# Tuning an antibody against a Streptomyces DUF2087 protein

A lysine stood out on this target, a DUF2087 domain-containing protein from Streptomyces. It sat in a loop just ahead of a helix, with arginines close by, and faced a run of acidic residues in an antibody Fv.

Target sequence: MSQNTDQPSAAARTHEPSDRTPRGVGDLFSGGRLVAIPRKAARREQLLAHLTETLFAPDREYSEPEVNDALRTVHEDCSALRRYLITSGHLTRTRDGSSYRRATTTR

Starting heavy and light chains: VH: QVQLVQSGAEVKKPGASVKVSCKASGYTFTNAAIHWVRQAPGQGLEWMGWIFPADGFTNYAQKVQGRVTMTADTSTSTAYMDLRSLRSDDTAVYYCAREDDDDDDIVWGQGTTVTVSS VL: DIVMTQTPLSLSVTPGQPASISCKSSQSLLYGNGNTDLYWYLQKPGQPPQLLIYEVSNRASGVPDRFSGSGSGTDFTLKISRVEAEDVGIYYCMQMLVPPYTFGQGTKVEIK

A model of the two together, with the target as the first chain:
């Protein structure tokens, strides 16, 4: 099932992410998609930092569907990735979950 | 067969810097993270950060952010932890530990004692 | 930061008797697809920590089967079915799910 223009997934990307891809995460992907969420702490943190930098612009707010759409471009279990990003402090959200943004001072 | 061998003990004055080495063998150095953990005398364990040698990506504990630099030299399979602006409460044994996606075991170095005294 | 709290902090055991150590996290360690990166270490006198249990309940290579781990969410337990003299040292639990990764305060196990 291919992505199409009906979804607002493009809103989660405001600039070209390739310029900022850290080295060393490429082997976690096959055909542009994440093979599995790493089980080990350092590798998983490296992935989460990479996804934050490449999929989400600083100083922008996102809805949960927008976050899910961005994450779905790399992994089918977008809910797991979203929970990791929130719990690890890479993204923050409002109490009701209506708005997400990149953390600027927490890490 | 995995081994982490650390540099010898150091005695430093407050305000100085220390650089501890951790030489790895028995695995592909670029495939695994190196964590640094310290233990003050009679105290528990405190995680300081990690480095992933393949790309030099690091993550530091907030408590030492700004004073620590972790690096890796892939040509010698050696990780380094540089701690600056030393204080007496930095007196501790400093350990490196290897975390590998493909190995459930976490292997530790023998530890390096750093003593900071006036 | 996730605070890891161990009880007891000290334990004096007659050889051959069981021992049990509790570790509680300040928040649930059930993240993502049910990953629980809760680890147990033993630090014997004069040695670096050595891994006993990874991911709550899996024994590391070479660890005797008298050691077992259990728990979920915020509550975790390490059990030693029969304490031997070589088991003396300080036991630490550790979470490796959310940085900064944190240890419990340690539980010192001694032989009576």
């Amino acid at each position: 099932m291919s992505q199409n223009t009906d979804q607002p997934s493009a809103a989660a990307r405001t600039h070209e992410p390739s310029d900022r891809t850290p080295r060393g995460v490429g082997d976690l992907f096959s055909g542009g998609r994440l093979v599995a969420i790493p089980r080990k702490a350092a590798r998983r943190e490296q992935l989460l930092a990479h996804l934050t930098e490449t999929l989400f612009a600083p100083d922008r707010e996102y809805s949960e569907p927008e976050v899910n759409d961005a994450l779905r471009t790399v992994h089918e279990d977008c809910s797991a990735l979203r929970r990791y990003l929130i719990t690890s402090g890479h993204l923050t959200r409002t109490r009701d979950g209506s708005s997400y943004r990149r953390a600027t001072t927490t890490r | 067969q995995v081994q982490l061998v650390q540099s010898g003990a150091e005695v430093k004055k407050p305000g100085a810097s220390v650089k501890v080495s951790c030489k790895a063998s028995g695995y592909t150095f670029t495939n695994a993270a190196i964590h640094w953990v310290r233990q003050a005398p009679g105290q528990g364990l405190e995680w300081m950060g990690w480095i992933f040698p393949a790309d030099g990506f690091t993550n530091y504990a907030q408590k030492v952010q700004g004073r620590v630099t972790m690096t890796a030299d892939t040509s010698t399979s050696t990780a380094y932890m540089d701690l600056r602006s030393l204080r007496s409460d930095d007196t501790a044994v400093y350990y490196c530990a290897r975390e590998d996606d493909d190995d459930d075991d976490i292997v530790w170095g023998q530890g390096t004692t750093v003593t900071v005294s006036s | 930061d996730i605070v890891m709290t161990q009880t007891p902090l000290s334990l004096s055991v007659t050889p051959g008797q069981p021992a049990s150590i509790s570790c509680k996290s300040s928040q649930s360690l059930l993240y993502g697809n049910g990953n629980t990166d809760l680890y147990w270490y033993l630090q014997k006198p004069g040695q670096p920590p050595q891994l006993l249990i990874y991911e709550v309940s899996n024994r590391a290579s070479g660890v005797p089967d008298r050691f077992s781990g259990s728990g979920s969410g915020t509550d975790f337990t390490l059990k030693i079915s029969r304490v031997e003299a070589e088991d003396v040292g300080i036991y630490y639990c550790m979470q490796m799910l959310v940085p900064p990764y944190t240890f419990g305060q340690g539980t010192k196990v001694e032989i009576k």

Nothing was measured in a lab: every structure was predicted, and every effect was judged from those predictions. Numbering runs sequentially along each chain, not by an antibody scheme.

That lysine, target Lys40, began in a salt bridge with heavy Asp104 of CDR-H3. Heavy CDR-H2 lay along the target helix from Ala42 to Ala49, while the light chain reached target Arg39, Arg44, Tyr84 and Thr87. Each step mutated the parent, meaning the best design so far.

## 1. Light Pro99Leu

With light Pro99Leu, predicted binding went down. The CDR-L3 proline had only grazed target Glu45. The variant could not be placed reliably on the target, so its contacts offered no explanation.

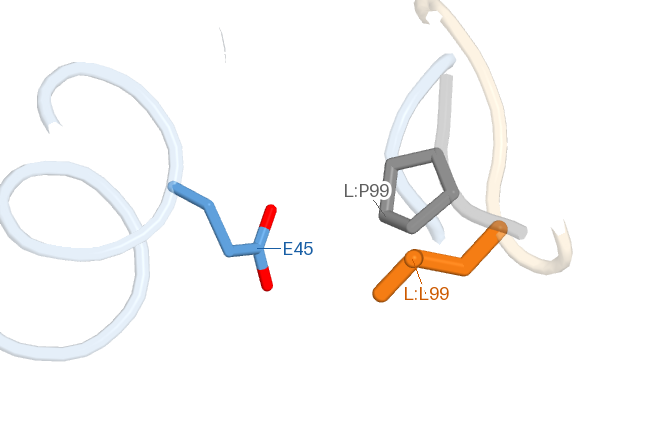
Light Pro99Leu near target Glu45, with the old side chain gray, the new one orange and target residues blue. Each close-up shows one of several predicted models, with close polar atoms joined by dashes; some don't hold up in repeat predictions, and the text doesn't count them.

## 2. Heavy Ala33Gly, Phe52Tyr and Asp55Thr

Applied to the parent, heavy Ala33Gly, Phe52Tyr and Asp55Thr were predicted to disfavor binding. Heavy Ala33 had brushed target Ala42, heavy Phe52 had rested against target Arg43 and Gln46, and heavy Asp55 had hydrogen-bonded to that glutamine. No trustworthy pose emerged, and no single mutation could be blamed.

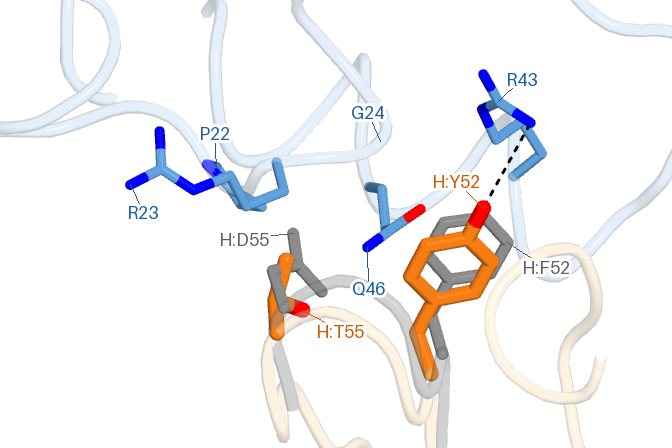
Heavy Phe52Tyr and Asp55Thr with target Gly24, Arg43 and Gln46.

## 3. Light Gly32Val

In the light Gly32Val variant, the modelled interaction was preserved. The CDR-L1 glycine had skimmed target Ala80, Arg83 and Tyr84, whereas valine settled against target Ile37 and Tyr84. Gains and losses nearby, including light Asn35's lost hydrogen bond to target Tyr84, may have cancelled out. The starting design remained the parent.

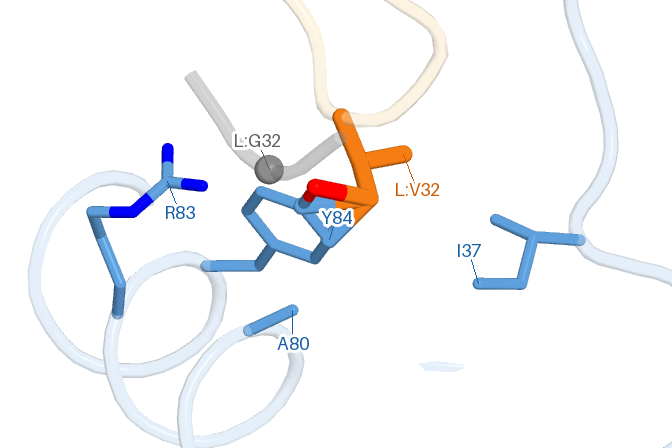
Light Gly32Val among target Ile37, Ala80, Arg83 and Tyr84.

## 4. Heavy Phe52Leu

Compared with the parent, the heavy Phe52Leu variant was predicted to bind tighter. In CDR-H2, leucine kept the ring's contacts with target Arg43 and Gln46 and added Ala42. The pose shifted, and heavy Asp104 gained a salt bridge to target Arg39. A smaller, branched hydrophobic side chain may have fitted the helix more closely. This variant became the parent.

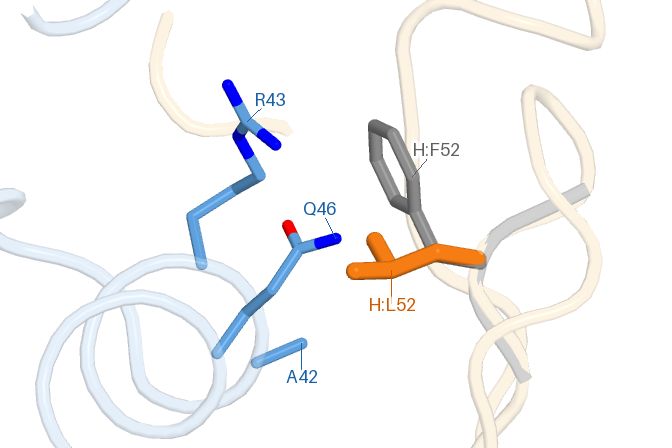
Heavy Phe52Leu against target Ala42, Arg43 and Gln46, with the old binder overlaid on the new pose.

## 5. Heavy Trp50Phe, light Tyr31Asp and Pro99Leu

Set against the parent, the variant combining heavy Trp50Phe with light Tyr31Asp and Pro99Leu showed far superior predicted binding. Heavy Phe50, in CDR-H2, covered target Ala42 and Glu45 as tryptophan had. Light Tyr31 had leaned on target Arg83 and Thr87; the aspartate met target Tyr84 instead, and its charge may have suited this arginine-rich surface. Light Leu99 lay against target Ala41 and Glu45, where proline had scarcely reached.

The pose shifted again, and light Gly32's backbone hydrogen bond moved from target Arg83 to Tyr84. Light Pro99Leu had been unfavorable alone in step 1, so either its effect depended on its surroundings or the other mutations outweighed it. All three were carried forward.

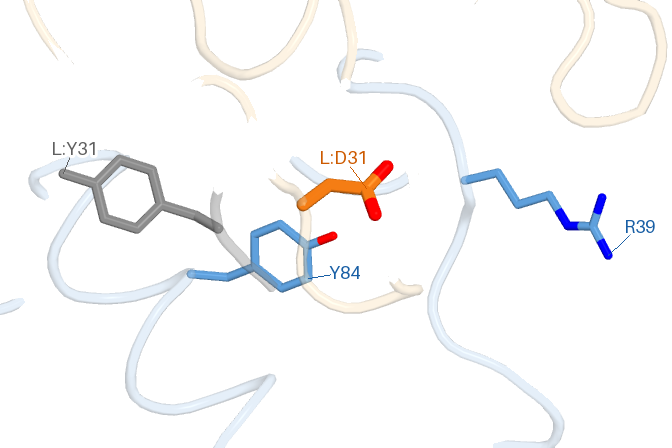
Light Tyr31Asp near target Arg39 and Tyr84, with the old binder overlaid on the new pose.

## 6. Heavy Phe50Trp

With heavy Phe50Trp, predicted binding went down. The restored tryptophan kept target Ala42 but traded Glu45 for Arg43 and Gln46, while heavy Leu52 lost target Ala42 and Gln46. The larger ring probably crowded its neighbor. This reversal isolated a benefit of heavy Phe50, which stayed.

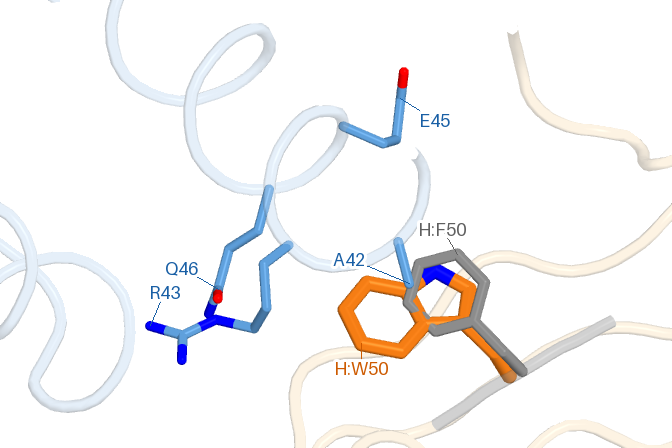
Heavy Phe50Trp beside target Ala42, Arg43, Glu45 and Gln46.

## 7. Light Asn33Tyr

Applied to the parent, light Asn33Tyr was computed to be binding-neutral. The CDR-L1 asparagine had made only glancing contacts. Tyrosine lay against target Ile37 and Arg39 and hydrogen-bonded to the isoleucine's backbone. Heavy Asp100 and Asp103 lost their backbone hydrogen bonds to target Lys40, perhaps offsetting the gain, and the parent stood.

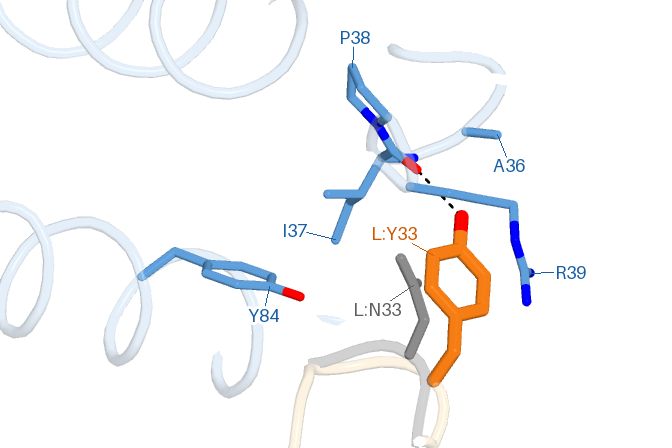
Light Asn33Tyr near target Ile37, Pro38, Arg39 and Tyr84.

## 8. Heavy Asp101Asn

In the heavy Asp101Asn variant, the predicted interaction was preserved. Both CDR-H3 residues rested on target Pro38 and Arg39 and hydrogen-bonded to the backbone of target Arg39 and Lys40. Shape and polarity seemed to matter more here than charge. The parent kept aspartate.

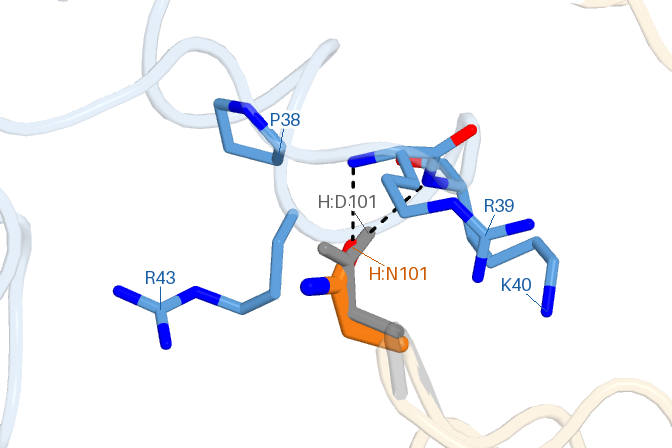
Heavy Asp101Asn with target Pro38, Arg39, Lys40 and Arg43.

## 9. Heavy Asn59Ser

The heavy Asn59Ser variant and the parent were predicted to bind about equally. The CDR-H2 asparagine had hydrogen-bonded to target Glu45, which the shorter serine hardly reached. That bond appeared dispensable, though the parent was retained.

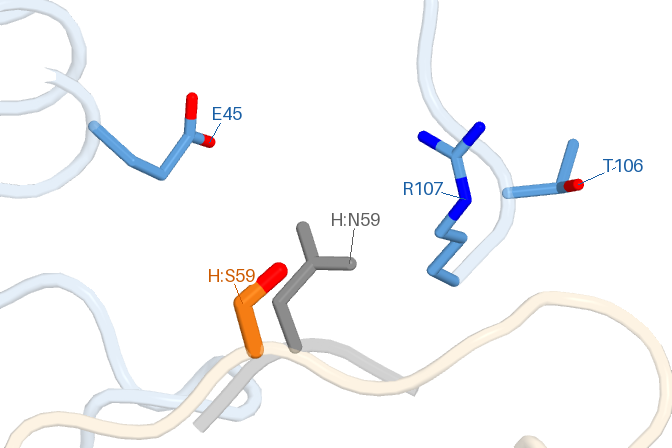
Heavy Asn59Ser near target Glu45, Thr106 and Arg107.

## 10. Heavy Phe50Trp and Glu99Asp, light Leu99Pro

Set against the parent, the variant with heavy Phe50Trp, heavy Glu99Asp and light Leu99Pro showed far inferior predicted binding. Heavy Trp50 still covered target Ala42 and Glu45, but light Pro99 gave up target Ala41 and Glu45. In CDR-H3, heavy Asp99 lacked glutamate's hydrogen bond to the target Ala42 backbone and formed a salt bridge with target Lys40, while heavy Asp104 lost its own. The cost may have been shared among the mutations.

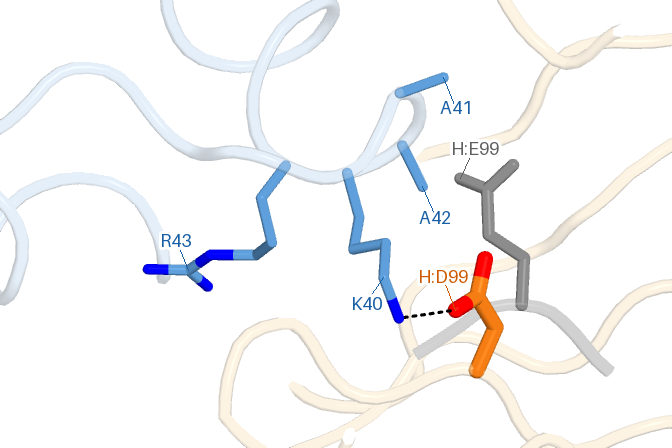
Heavy Glu99Asp beside target Lys40, Ala41, Ala42 and Arg43.

## 11. Heavy Phe50Trp, light Leu38Val and Leu99Pro

With heavy Phe50Trp plus light Leu38Val and Leu99Pro, predicted binding fell sharply. Heavy position 50 kept its partners, but light Pro99 again lost hold of the target. The pose shifted, and heavy Phe57 left target Glu45 and Ala49. The drop exceeded that of step 6, hinting that light Leu99 mattered in this parent. However, light position 38, which made no stable contact in either form, could have acted indirectly.

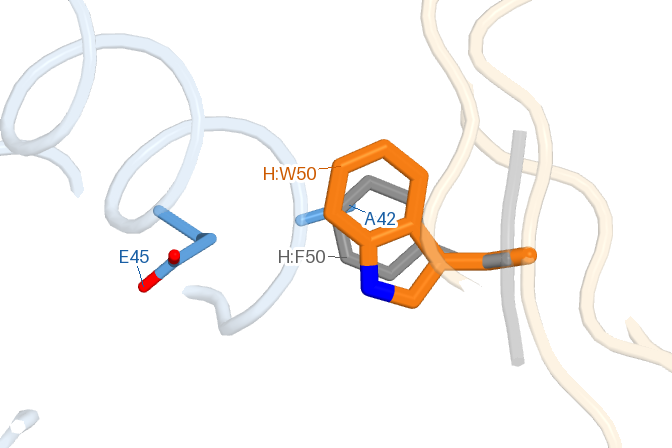
Heavy Phe50Trp with target Ala42 and Glu45.

## 12. Heavy His35Leu, Leu52Met and Phe57Lys

Applied to the parent, heavy His35Leu, Leu52Met and Phe57Lys strongly disfavored modelled binding. Heavy position 35, in CDR-H1, lost a faint touch on target Ala42, and heavy Met52 kept target Ala42 and Gln46 but not Arg43. Heavy Phe57 had spanned target Glu45, Gln46 and Ala49, whereas lysine found no lasting partner. Swapping that ring for a positive charge near a basic site plausibly hurt, though it was not tested alone.

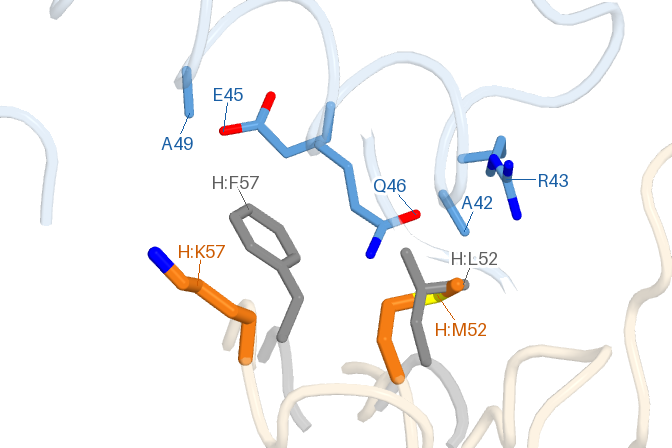
Heavy Leu52Met and Phe57Lys along target Ala42, Arg43, Glu45, Gln46 and Ala49.

## 13. Heavy Glu99Asp, light Gly32Ser and Leu97Gly

In the variant with heavy Glu99Asp plus light Gly32Ser and Leu97Gly, the predicted interaction was greatly weakened. Heavy Asp99 again lost the bond to target Ala42 and took over target Lys40 from heavy Asp104. Light Ser32 hydrogen-bonded to target Arg83 in place of glycine's backbone bond to target Tyr84. Light Gly97, in CDR-L3, kept the backbone bond to target Arg44, but light Val98 left target Thr87, possibly because glycine loosened the loop.

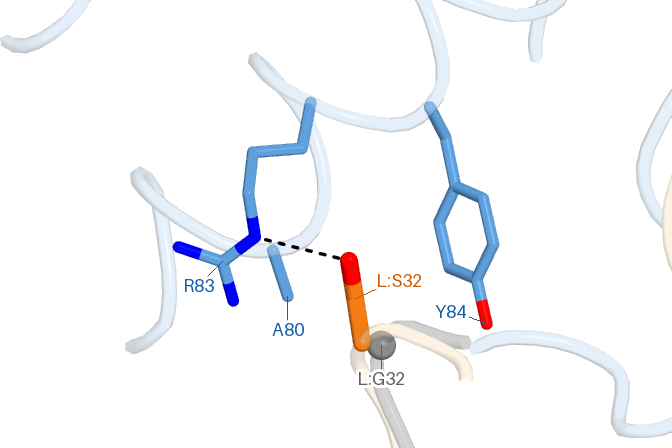
Light Gly32Ser near target Ala80, Arg83 and Tyr84.

## 14. Light Gly32Ser

The light Gly32Ser variant and the parent were expected to bind about the same. Serine kept the backbone hydrogen bond to target Tyr84 and added a side-chain bond, while light Val98 slipped off target Thr87. Serine alone thus seemed an unlikely cause of step 13's drop. The parent was unchanged.

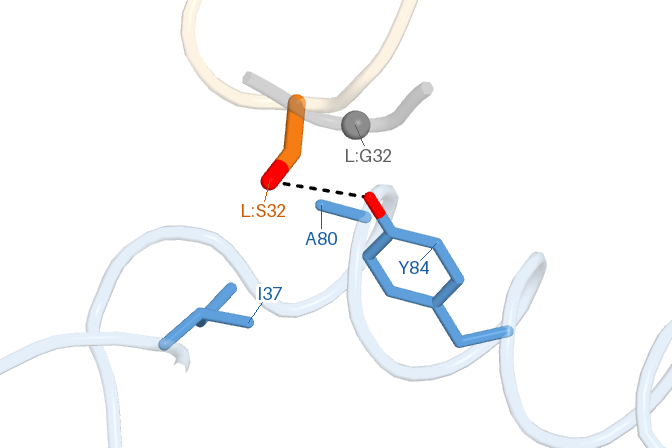
Light Gly32Ser with target Ile37, Ala80 and Tyr84.

## 15. Light Gly32Tyr

Set against the parent, light Gly32Tyr was indistinguishable in predicted binding. Tyrosine retained the backbone bond to target Tyr84 and spread over target Ala80, Arg83, Tyr84 and Thr87. The contacts did not explain why this brought no gain, and glycine stayed.

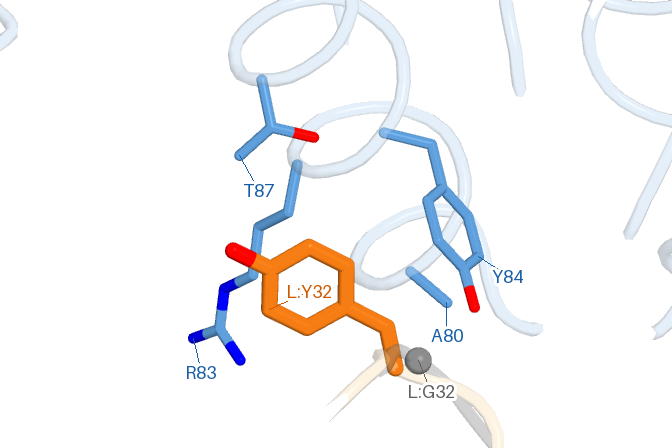
Light Gly32Tyr among target Ala80, Arg83, Tyr84 and Thr87.

## 16. Heavy Glu99Asp

With heavy Glu99Asp alone, predicted binding went down. Glutamate had lain along target Lys40 and hydrogen-bonded to the target Ala42 backbone. Aspartate, a carbon shorter, apparently could not reach that backbone, and its salt bridge to target Lys40 merely replaced that of heavy Asp104. This probably contributed to the losses in steps 10 and 13.

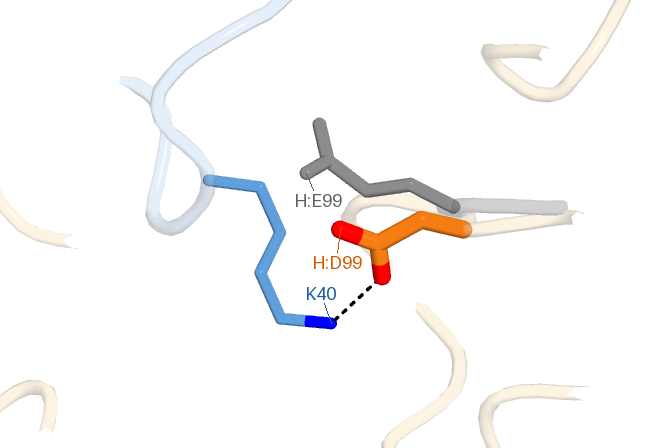
Heavy Glu99Asp beside target Lys40, with the old binder overlaid on the new pose.

## 17. Light Tyr39Leu

Applied to the parent, light Tyr39Leu was predicted to be binding-neutral. The CDR-L1 tyrosine had only brushed target Lys40, and leucine made no consistent contact, so there was presumably little to lose. The mutation was not kept.

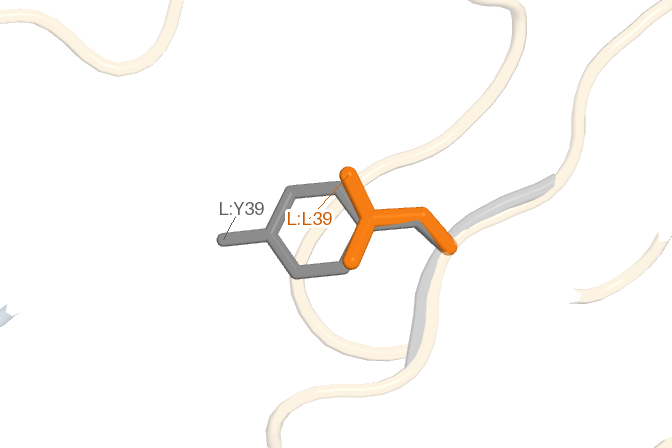
Light Tyr39Leu, with the old binder overlaid on the new pose and no target residue near enough to draw.

## 18. Light Met96Asp

In the light Met96Asp variant, the computed interaction was preserved. Both CDR-L3 residues merely skirted target Lys40, Ala41 and Arg44, so the added charge found no salt bridge. Light Tyr39 gained a hydrogen bond to target Lys40, perhaps balancing those lost by heavy Glu99 and Asp100. The parent stood.

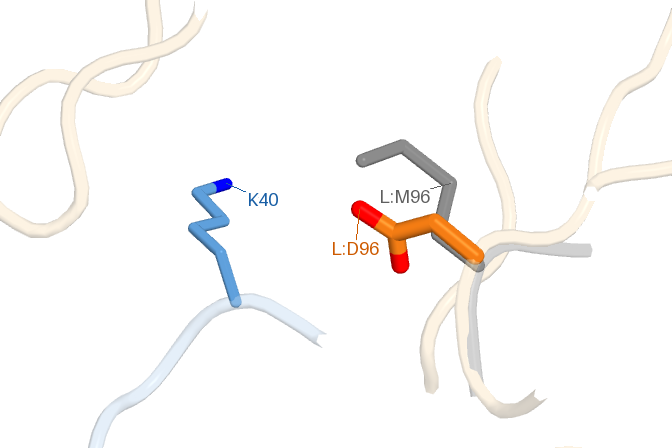
Light Met96Asp near target Lys40.

## What this target wants from a binder

The best design came from step 5 and carried heavy Trp50Phe and Phe52Leu with light Tyr31Asp and Pro99Leu. Its interface was confidently modelled, and its predicted binding was far better than the starting design's.

Final heavy and light chains: VH: QVQLVQSGAEVKKPGASVKVSCKASGYTFTNAAIHWVRQAPGQGLEWMGFILPADGFTNYAQKVQGRVTMTADTSTSTAYMDLRSLRSDDTAVYYCAREDDDDDDIVWGQGTTVTVSS VL: DIVMTQTPLSLSVTPGQPASISCKSSQSLLDGNGNTDLYWYLQKPGQPPQLLIYEVSNRASGVPDRFSGSGSGTDFTLKISRVEAEDVGIYYCMQMLVLPYTFGQGTKVEIK

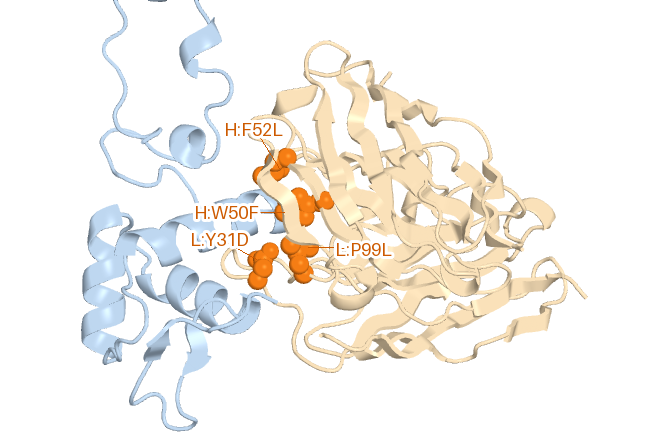
The whole final complex, with the target pale blue, the binder pale orange and side chains that differ from the start as orange spheres.

Along the target helix from Ala41 to Ala49, the predictions favored hydrophobic side chains of suitable size. Heavy Phe50 and Leu52 each beat a larger residue in a single-mutation comparison. Heavy Phe57 and light Leu99 completed that surface, but their support came only from combined mutations, as did that for light Asp31 beside target Tyr84.

Around target Lys40, the predictions favored a polar CDR-H3, with heavy Glu99 long enough to reach the helix backbone and heavy Asp104 supplying the salt bridge. Heavy position 101 accepted either acid or amide.

The models argued against tryptophan at heavy 50, aspartate at heavy 99 and, less certainly, lysine at heavy 57. Larger side chains at light 32 and 33 were tolerated, but their extra contacts did not improve predicted binding.